Designing an antibody against TusB, swap by swap

The target is sulfurtransferase complex subunit TusB, from a gammaproteobacterium: MSTLHTISKSPAKGLLSSCAPLLKQGDALMLLEDGVYYSYQNELDDLLAKGFEVYCLSEDLLARGPADKNLAESKLLDYEGFVDLCCEHDKLVNWF

The starting binder is an antibody Fv, made of heavy and light variable domains: VH: DVQLQESGPGLVKPSQSLSLTCTVTGYSITIASYWNWIRQFPGNELEWMGYINYDGDTSYNPSLKSRISITRDTSKNQFFLQLNPVTTEDTATYYCARSLTPRSRFRYWGQGTLVTVSA VL: DIKMTQSPSLMSASPGEKVTMTCSASSSVKALYWYQQKPRSSPKPWIYLASFLLSGVPARFSGSGSGTSYSLTISSMEAEDAATYYCQQSTSLPATFGAGTKLEIK

Predicted starting complex, target first:
């Protein structure tokens, strides 16, 4: 059993601190809408160091600025890739 | 909309290098996705060879790791396969393909190009 | 590497017959995909995540299974279904394919 977690609010809403303790081996994090701003922050460093996969929607990132910043080293997916990612997990938990 | 097209020499001599180009239209290879090489042997077996992703990072099949190189030219929206050295066992139809996540299926395929390795 | 074993390697069916082919994995997989390939063509994505039909795939196709055991079923064979079908996993790199099941029309 694995869960895909999504965050769609900016770091200012603090949802990552609620989401991160619930991640289990095989789970992944997907950043959507304003949640893509986590990609410019080092707040994801602990998750990435633990080996969790963190994804970011390229459309939402591009809409909010240049996608050439790679501070958090999250993996980019387009919308079709996000659909595939949703289907690769047993559950979807949206944080908004 | 997204199209992939393989090109390169159809005949290569053993011990030389095989070089192929995949030209992508309808999508920039730098936006997202994983740009793969897959080959199909004369007995119809399929083998994933490796990818280069939107960021230029590569992942290779361990069976080919000492012989394979995948590179890209983002200005031409192309990615390349080099396999060196080759033997007659490398005779196959070579496909380029787009996958959407590191673990997803190969959603878009080129038409394939036959490469024959013979003396 | 996860080995994918398809069975049978070759089968025939008359129009209207139910067709079932199998794919087994040497260890548990989550992301299991099926491709249809006709002569002189590249493989076409057909079923993804074991059971989801891609756009344009006829409703007579279905997929099922989990863990190490998967199947593709055609409820009523049609001549256009004659092709080779491959299963593929990407749960663990390298991505690996089955050797294929060639399906012929009688």
């Amino acid at each position: 059993m694995s869960t895909l977690h999504t965050i769609s609010k900016s770091p200012a809403k603090g949802l990552l601190s609620s989401c991160a303790p619930l991640l289990k081996q095989g789970d992944a994090l997907m950043l959507l809408e304003d949640g893509v701003y986590y990609s410019y922050q080092n707040e994801l460093d602990d998750l990435l160091a633990k080996g969790f996969e963190v994804y970011c929607l390229s459309e939402d990132l591009l809409a909010r600025g240049p996608a050439d910043k790679n501070l958090a080293e999250s993996k980019l997916l387009d919308y079709e890739g996000f659909v595939d990612l949703c289907c690769e997990h047993d559950k979807l938990v949206n944080w908004f | 909309d997204v199209q992939l097209q393989e090109s390169g020499p159809g005949l290569v001599k053993p011990s030389q290098s095989l070089s192929l180009t995949c030209t992508v239209t309808g999508y920039s290879i730098t936006i997202a996705s994983y740009w793969n090489w897959i080959r199909q042997f004369p007995g119809n077996e399929l083998e994933w060879m490796g990818y280069i992703n939107y960021d230029g990072d590569t992942s290779y099949n361990p069976s080919l790791k000492s012989r394979i190189s995948i590179t890209r030219d983002t200005s031409k929206n192309q990615f390349f396969l080099q396999l060196n050295p080759v033997t007659t066992e490398d005779t196959a139809t070579y496909y380029c393909a787009r996958s959407l996540t590191p673990r997803s299926r190969f959603r878009y395929w080129g038409q394939g190009t036959l490469v024959t390795v013979s003396a | 590497d996860i080995k994918m074993t398809q069975s049978p390697s070759l089968m025939s069916a008359s129009p209207g017959e139910k067709v079932t082919m199998t794919c087994s994995a040497s260890s548990s997989v989550k992301a299991l995909y099926w491709y249809q390939q006709k002569p002189r063509s590249s493989p076409k994505p057909w079923i993804y995540l074991a059971s989801f039909l891609l756009s344009g795939v006829p409703a007579r196709f279905s997929g099922s299974g989990s863990g190490t055991s998967y199947s593709l079923t055609i409820s009523s064979m049609e001549a256009e279904d004659a092709a080779t079908y491959y299963c593929q996993q990407s749960t663990s790199l390298p991505a690996t394919f089955g050797a294929g099941t060639k399906l012929e029309i009688k």

Binder residues carry the prefix H: or L: for their chain, and target residues have none. Numbering runs sequentially along each chain and follows no antibody scheme. All structures and binding effects here are computed, with nothing measured experimentally.

The site spans helices and strands of TusB and is rich in acids, including E53, D78, E80, D84 and E88. Among them lie Y55, L76, L77, G81, L85 and C87, which offer less polar surface. The binder's CDR-H3 loop makes much of the contact, helped by the other heavy loops and the light chain. Each candidate is made from, and compared with, the best design so far, called the baseline.

Does predicted binding drop with H:Y34->R? No, it climbs sharply. The CDR-H1 tyrosine only grazes K75, and the arginine has no lasting contact with the target, although H:T101 now rests against D84. Extra positive charge may suit this acidic site, but the contacts alone do not explain so large a gain. This candidate becomes the baseline.

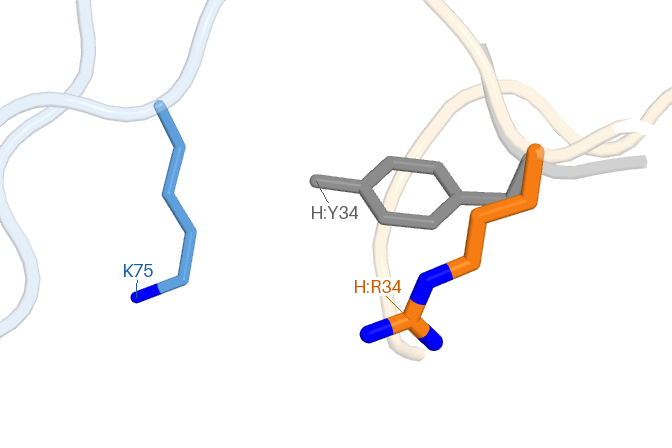
H:Y34->R near K75, with the old side chain in gray, the new one in orange and the target in blue. Only one of the repeated predictions is pictured each time, with dashes for its possible hydrogen bonds; the text follows the consensus of the predictions, so the two can differ.

What does H:Y54->I do to the interaction? It is predicted to loosen it greatly. In CDR-H2, the tyrosine lies against L76 and hydrogen bonds to its backbone. Isoleucine has neither a flat ring nor a polar group, which may be the trouble, though this candidate cannot be placed reliably on the target. The tyrosine stays.

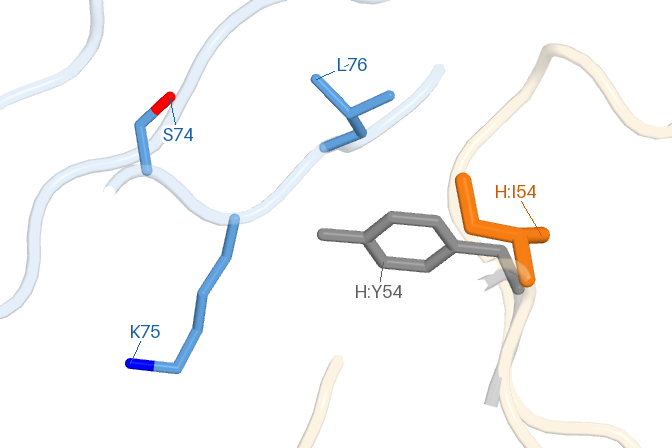
H:Y54->I laid onto the earlier design's pose, beside S74, K75 and L76.

Is binding stronger or weaker with H:L100->F? Much weaker, by prediction. This CDR-H3 leucine sits against E80 and G81, and phenylalanine reaches D78 as well. Next door, however, H:T101 loses its packing against G81 and D84 and leans on E88. The bulkier ring seems to disturb its neighbor's fit, and the swap is dropped.

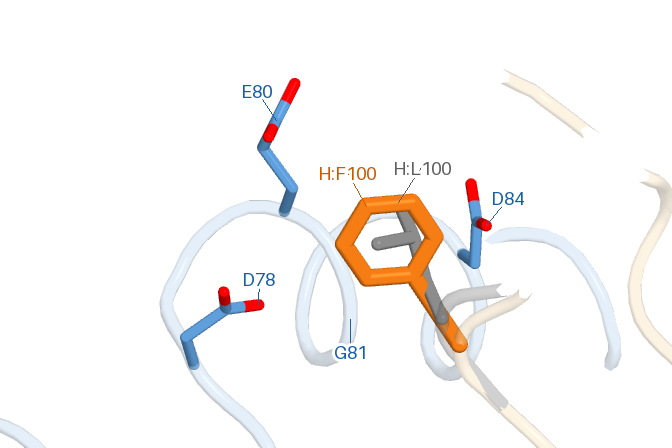
H:L100->F with D78, E80, G81 and D84.

What's the verdict on H:R103->Y? Unfavorable, with far weaker computed binding. The CDR-H3 arginine forms a salt bridge with E53, which becomes a hydrogen bond with tyrosine. A neutral donor is probably a poor substitute for a positive charge beside this acid. The baseline stands.

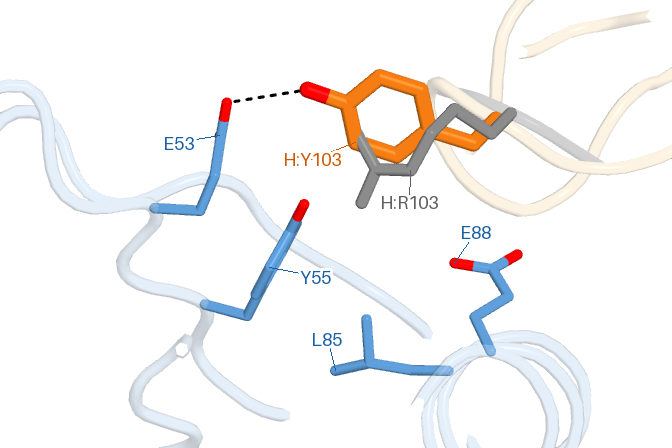
H:R103->Y with E53, Y55, L85 and E88.

Does H:T101->I reduce binding? Yes, predicted binding falls steeply. The threonine, also in CDR-H3, nestles against L77, G81 and D84 while hydrogen bonding to E88. Isoleucine keeps that packing and adds L85, but has no hydroxyl to offer E88. The polar bond appears to be worth more than the added hydrophobic contact, so threonine remains.

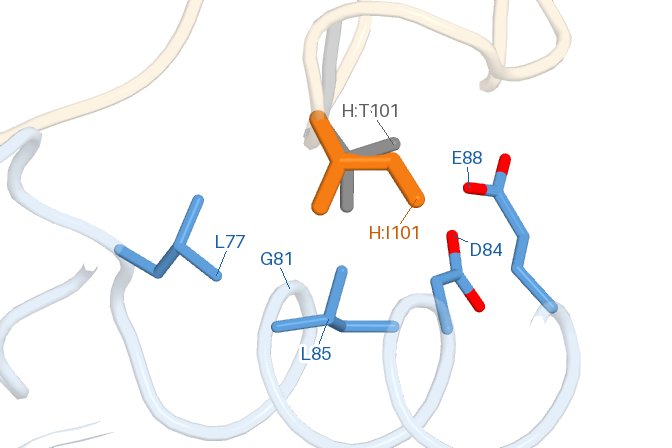
H:T101->I among L77, G81, D84, L85 and E88.

How do H:T101->L and H:R105->T together affect the interaction? They loosen it considerably in the model. Leucine touches L77, D84, L85 and E88, but gives up the G81 contact and the hydrogen bond to E88. Further along CDR-H3, H:T105 loses the arginine's salt bridge to D84 and finds no stable partner. H:R107 picks up D84, while H:Y108 is unchanged and L:Y48 comes away from C87. The result fits a need for the H:T101 hydroxyl, although the swaps' effects cannot be separated. Neither is kept.

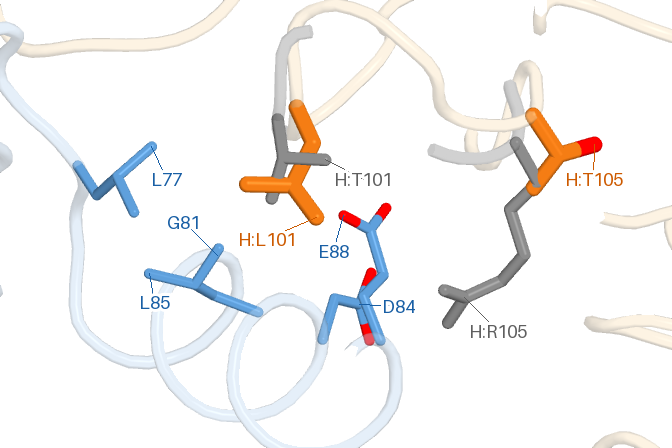
H:T101->L and H:R105->T with L77, G81, D84, L85 and E88.

Stronger or weaker with H:P102->Y and H:R103->L? The prediction is far weaker. In the baseline, the proline lies against Y55 and the arginine pairs with E53. The candidate has no dependable bound structure, so its contacts are unknown. Losing proline's restraint on the CDR-H3 backbone could hurt, as could losing the charge, and both swaps are discarded.

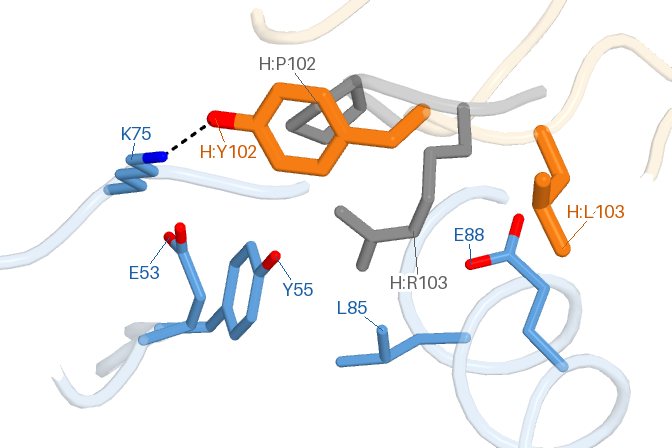
H:P102->Y and H:R103->L with E53, Y55, K75, L85 and E88.

How does H:Y108->R fare? Unfavorably, as binding is expected to weaken. At the end of CDR-H3, the tyrosine lies against E80 and hydrogen bonds to it. Arginine might seem a natural partner for that acid, yet it settles on nothing. H:R107 also switches from E80 to D84, H:T101 loses L77, and L:Y48 loses C87. Positive charge apparently cannot replace a well-placed ring and hydroxyl here, and the baseline is unchanged.

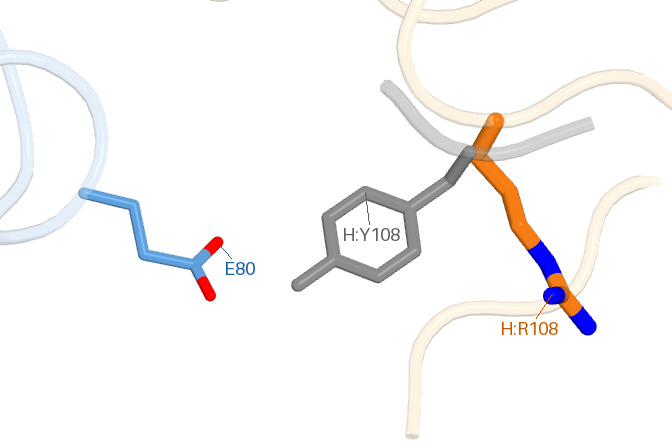
H:Y108->R beside E80.

Does binding fall when H:Y54->H is paired with L:Y33->V? Yes, it is predicted to fall a long way. Histidine preserves the packing and backbone hydrogen bond at L76 and also touches K75. In CDR-L1, valine loses the tyrosine's faint contact with E88. Elsewhere, L:Y48 trades its C87 contact for a hydrogen bond to E88, and H:T101 slips off L77. These shifts do not clearly explain the size of the loss or say which swap causes it. Neither goes forward.

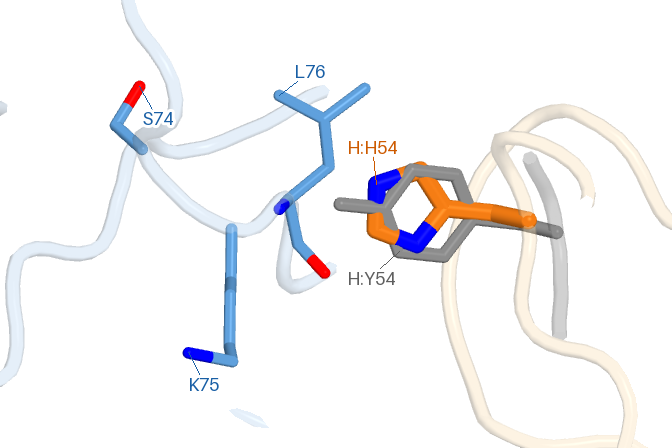
H:Y54->H with S74, K75 and L76.

What does H:R98->S do to the interaction? It loosens the modelled interaction severely. The arginine, at the base of CDR-H3, makes a salt bridge with D78. Serine is short and uncharged, so losing that pairing is a likely cause, though the candidate's position on the target is too uncertain to tell. The arginine is retained.

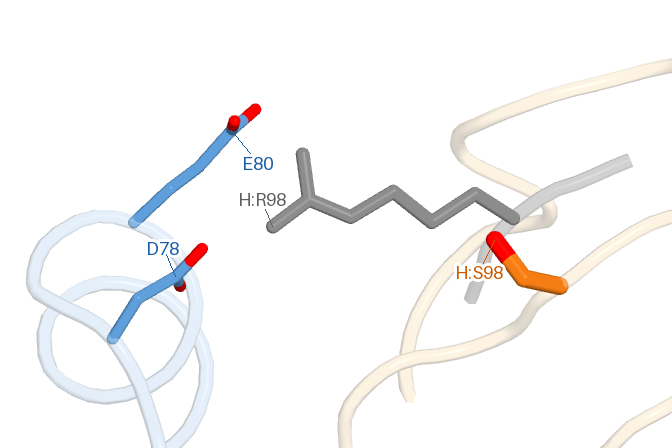
H:R98->S near D78 and E80.

Is the H:I31->F candidate stronger or weaker? Stronger, according to the prediction. The CDR-H1 isoleucine only skims S58 and L76. Phenylalanine spreads across S58, E59, L62 and D78, and a backbone hydrogen bond links it to S58. The larger ring seems to cover surface that was going unused, outweighing the loss of H:T101's packing against D84. This swap joins H:R34 in the baseline.

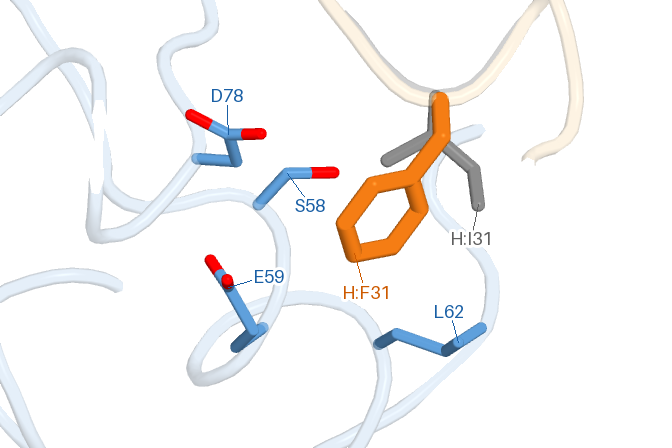
H:I31->F with S58, E59, L62 and D78.

What's the verdict on H:F31->Y with H:R103->N? Strongly unfavorable for predicted binding. Tyrosine makes the same contacts as phenylalanine. In this baseline, though, H:R103 forms salt bridges with E53 and E88 and a hydrogen bond with Y55, whereas the shorter, neutral asparagine hardly reaches E88. Packing also disappears between H:Y27 and D78 and between L:L49 and E88. Given the earlier H:R103->Y result, the missing arginine is the likelier cause, but a cost from the new hydroxyl cannot be excluded. Both swaps are set aside.

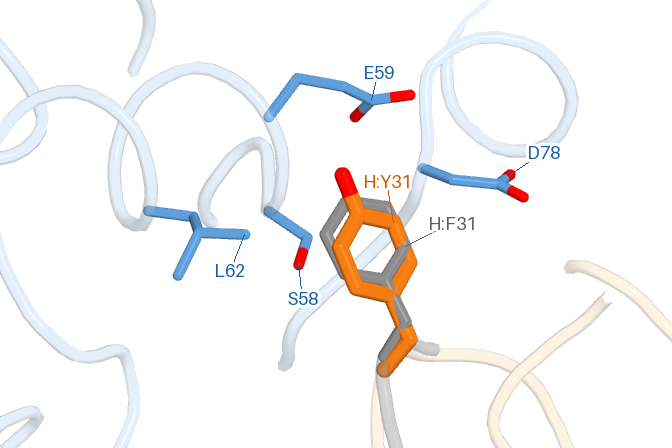
H:F31->Y with S58, E59, L62 and D78.

Does binding drop with H:F31->I and H:R105->G? No, it is predicted to hold about steady. Going back to isoleucine leaves only glancing contact with S58 and L76, and glycine gives up the salt bridge to D84. Meanwhile H:R107 pairs with D84, H:T101 touches it again, and L:Y48 leaves C87. Since isoleucine was the poorer choice at H:31 on its own, replacing H:R105 may be making up the difference. With no clear gain, the baseline stays.

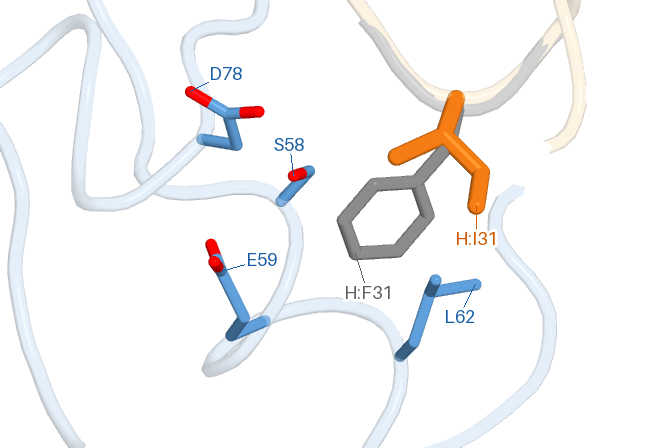
H:F31->I with S58, E59, L62 and D78.

What do H:R105->L and L:F52->R do to the interaction? They tighten it in the model. The leucine has no persistent target contact, and H:R107 again takes over D84 while still pairing with E80. In CDR-L2, the new arginine lies against C87, which phenylalanine scarcely reached. H:Y27 loses its packing against D78. The flexible, charged L:R52 may suit this edge of an acidic site, and removing H:R105 may ease crowding of charges around D84, but neither swap can take the credit alone. Both enter the baseline.

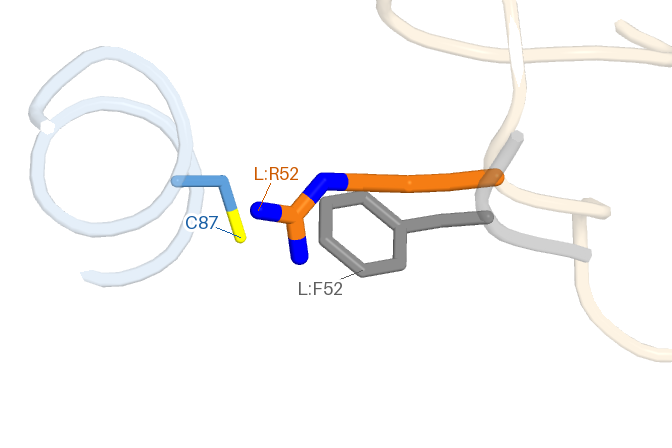
L:F52->R beside C87.

On this baseline, is binding stronger or weaker with H:R98->S? Weaker, as computed. The salt bridge to D78 goes, and serine makes no stable contact in its place. H:Y27 settles back against D78, apparently without making up for the lost charge. The penalty is milder than before, but the arginine stays.

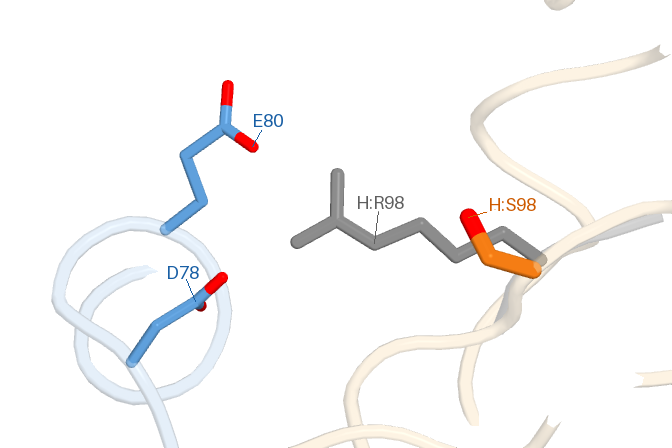
H:R98->S with D78 and E80.

The best design overall carries H:Y34->R, H:I31->F, H:R105->L and L:F52->R. It is predicted to bind far better than the starting antibody, and its interface is modelled with confidence.

Its sequence is: VH: DVQLQESGPGLVKPSQSLSLTCTVTGYSITFASRWNWIRQFPGNELEWMGYINYDGDTSYNPSLKSRISITRDTSKNQFFLQLNPVTTEDTATYYCARSLTPRSLFRYWGQGTLVTVSA VL: DIKMTQSPSLMSASPGEKVTMTCSASSSVKALYWYQQKPRSSPKPWIYLASRLLSGVPARFSGSGSGTSYSLTISSMEAEDAATYYCQQSTSLPATFGAGTKLEIK

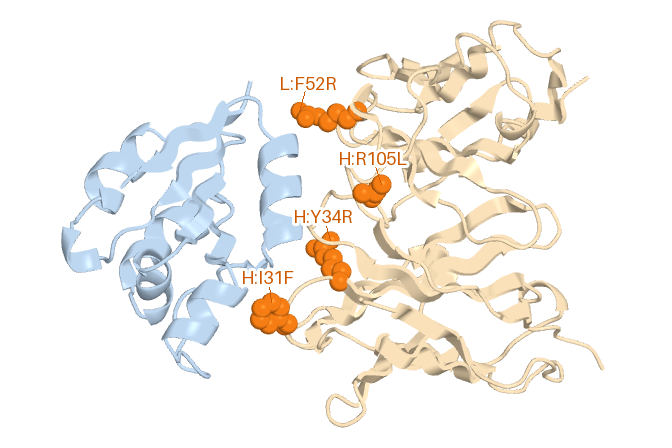
The whole final complex, with TusB in pale blue, the binder in pale orange and the side chains that differ from the start as orange spheres.

Against this face of TusB, the predictions favor arginines placed to meet particular acids: H:R98 at D78, H:R103 at E53 and E88, and H:R107, which was never swapped, at E80 and D84. Between them they favor modestly sized side chains, with leucine at H:100 over E80 and G81, and threonine at H:101 offering a hydroxyl to E88. Aromatic rings complete the interface, with H:F31 across the patch from S58 to L62, H:Y54 at the backbone of L76, and H:Y108 at E80.

Arginine is also favored at H:34, despite having no steady contact, and at L:52 when paired with leucine at H:105. The salt bridge from H:105 looks dispensable when H:R107 covers D84. The predictions argue against neutralizing H:R98 or H:R103, putting a bulky ring at H:100, and making H:101 or H:54 aliphatic. They also warn against assuming that an acidic target welcomes arginine everywhere, since at H:108 they prefer the tyrosine.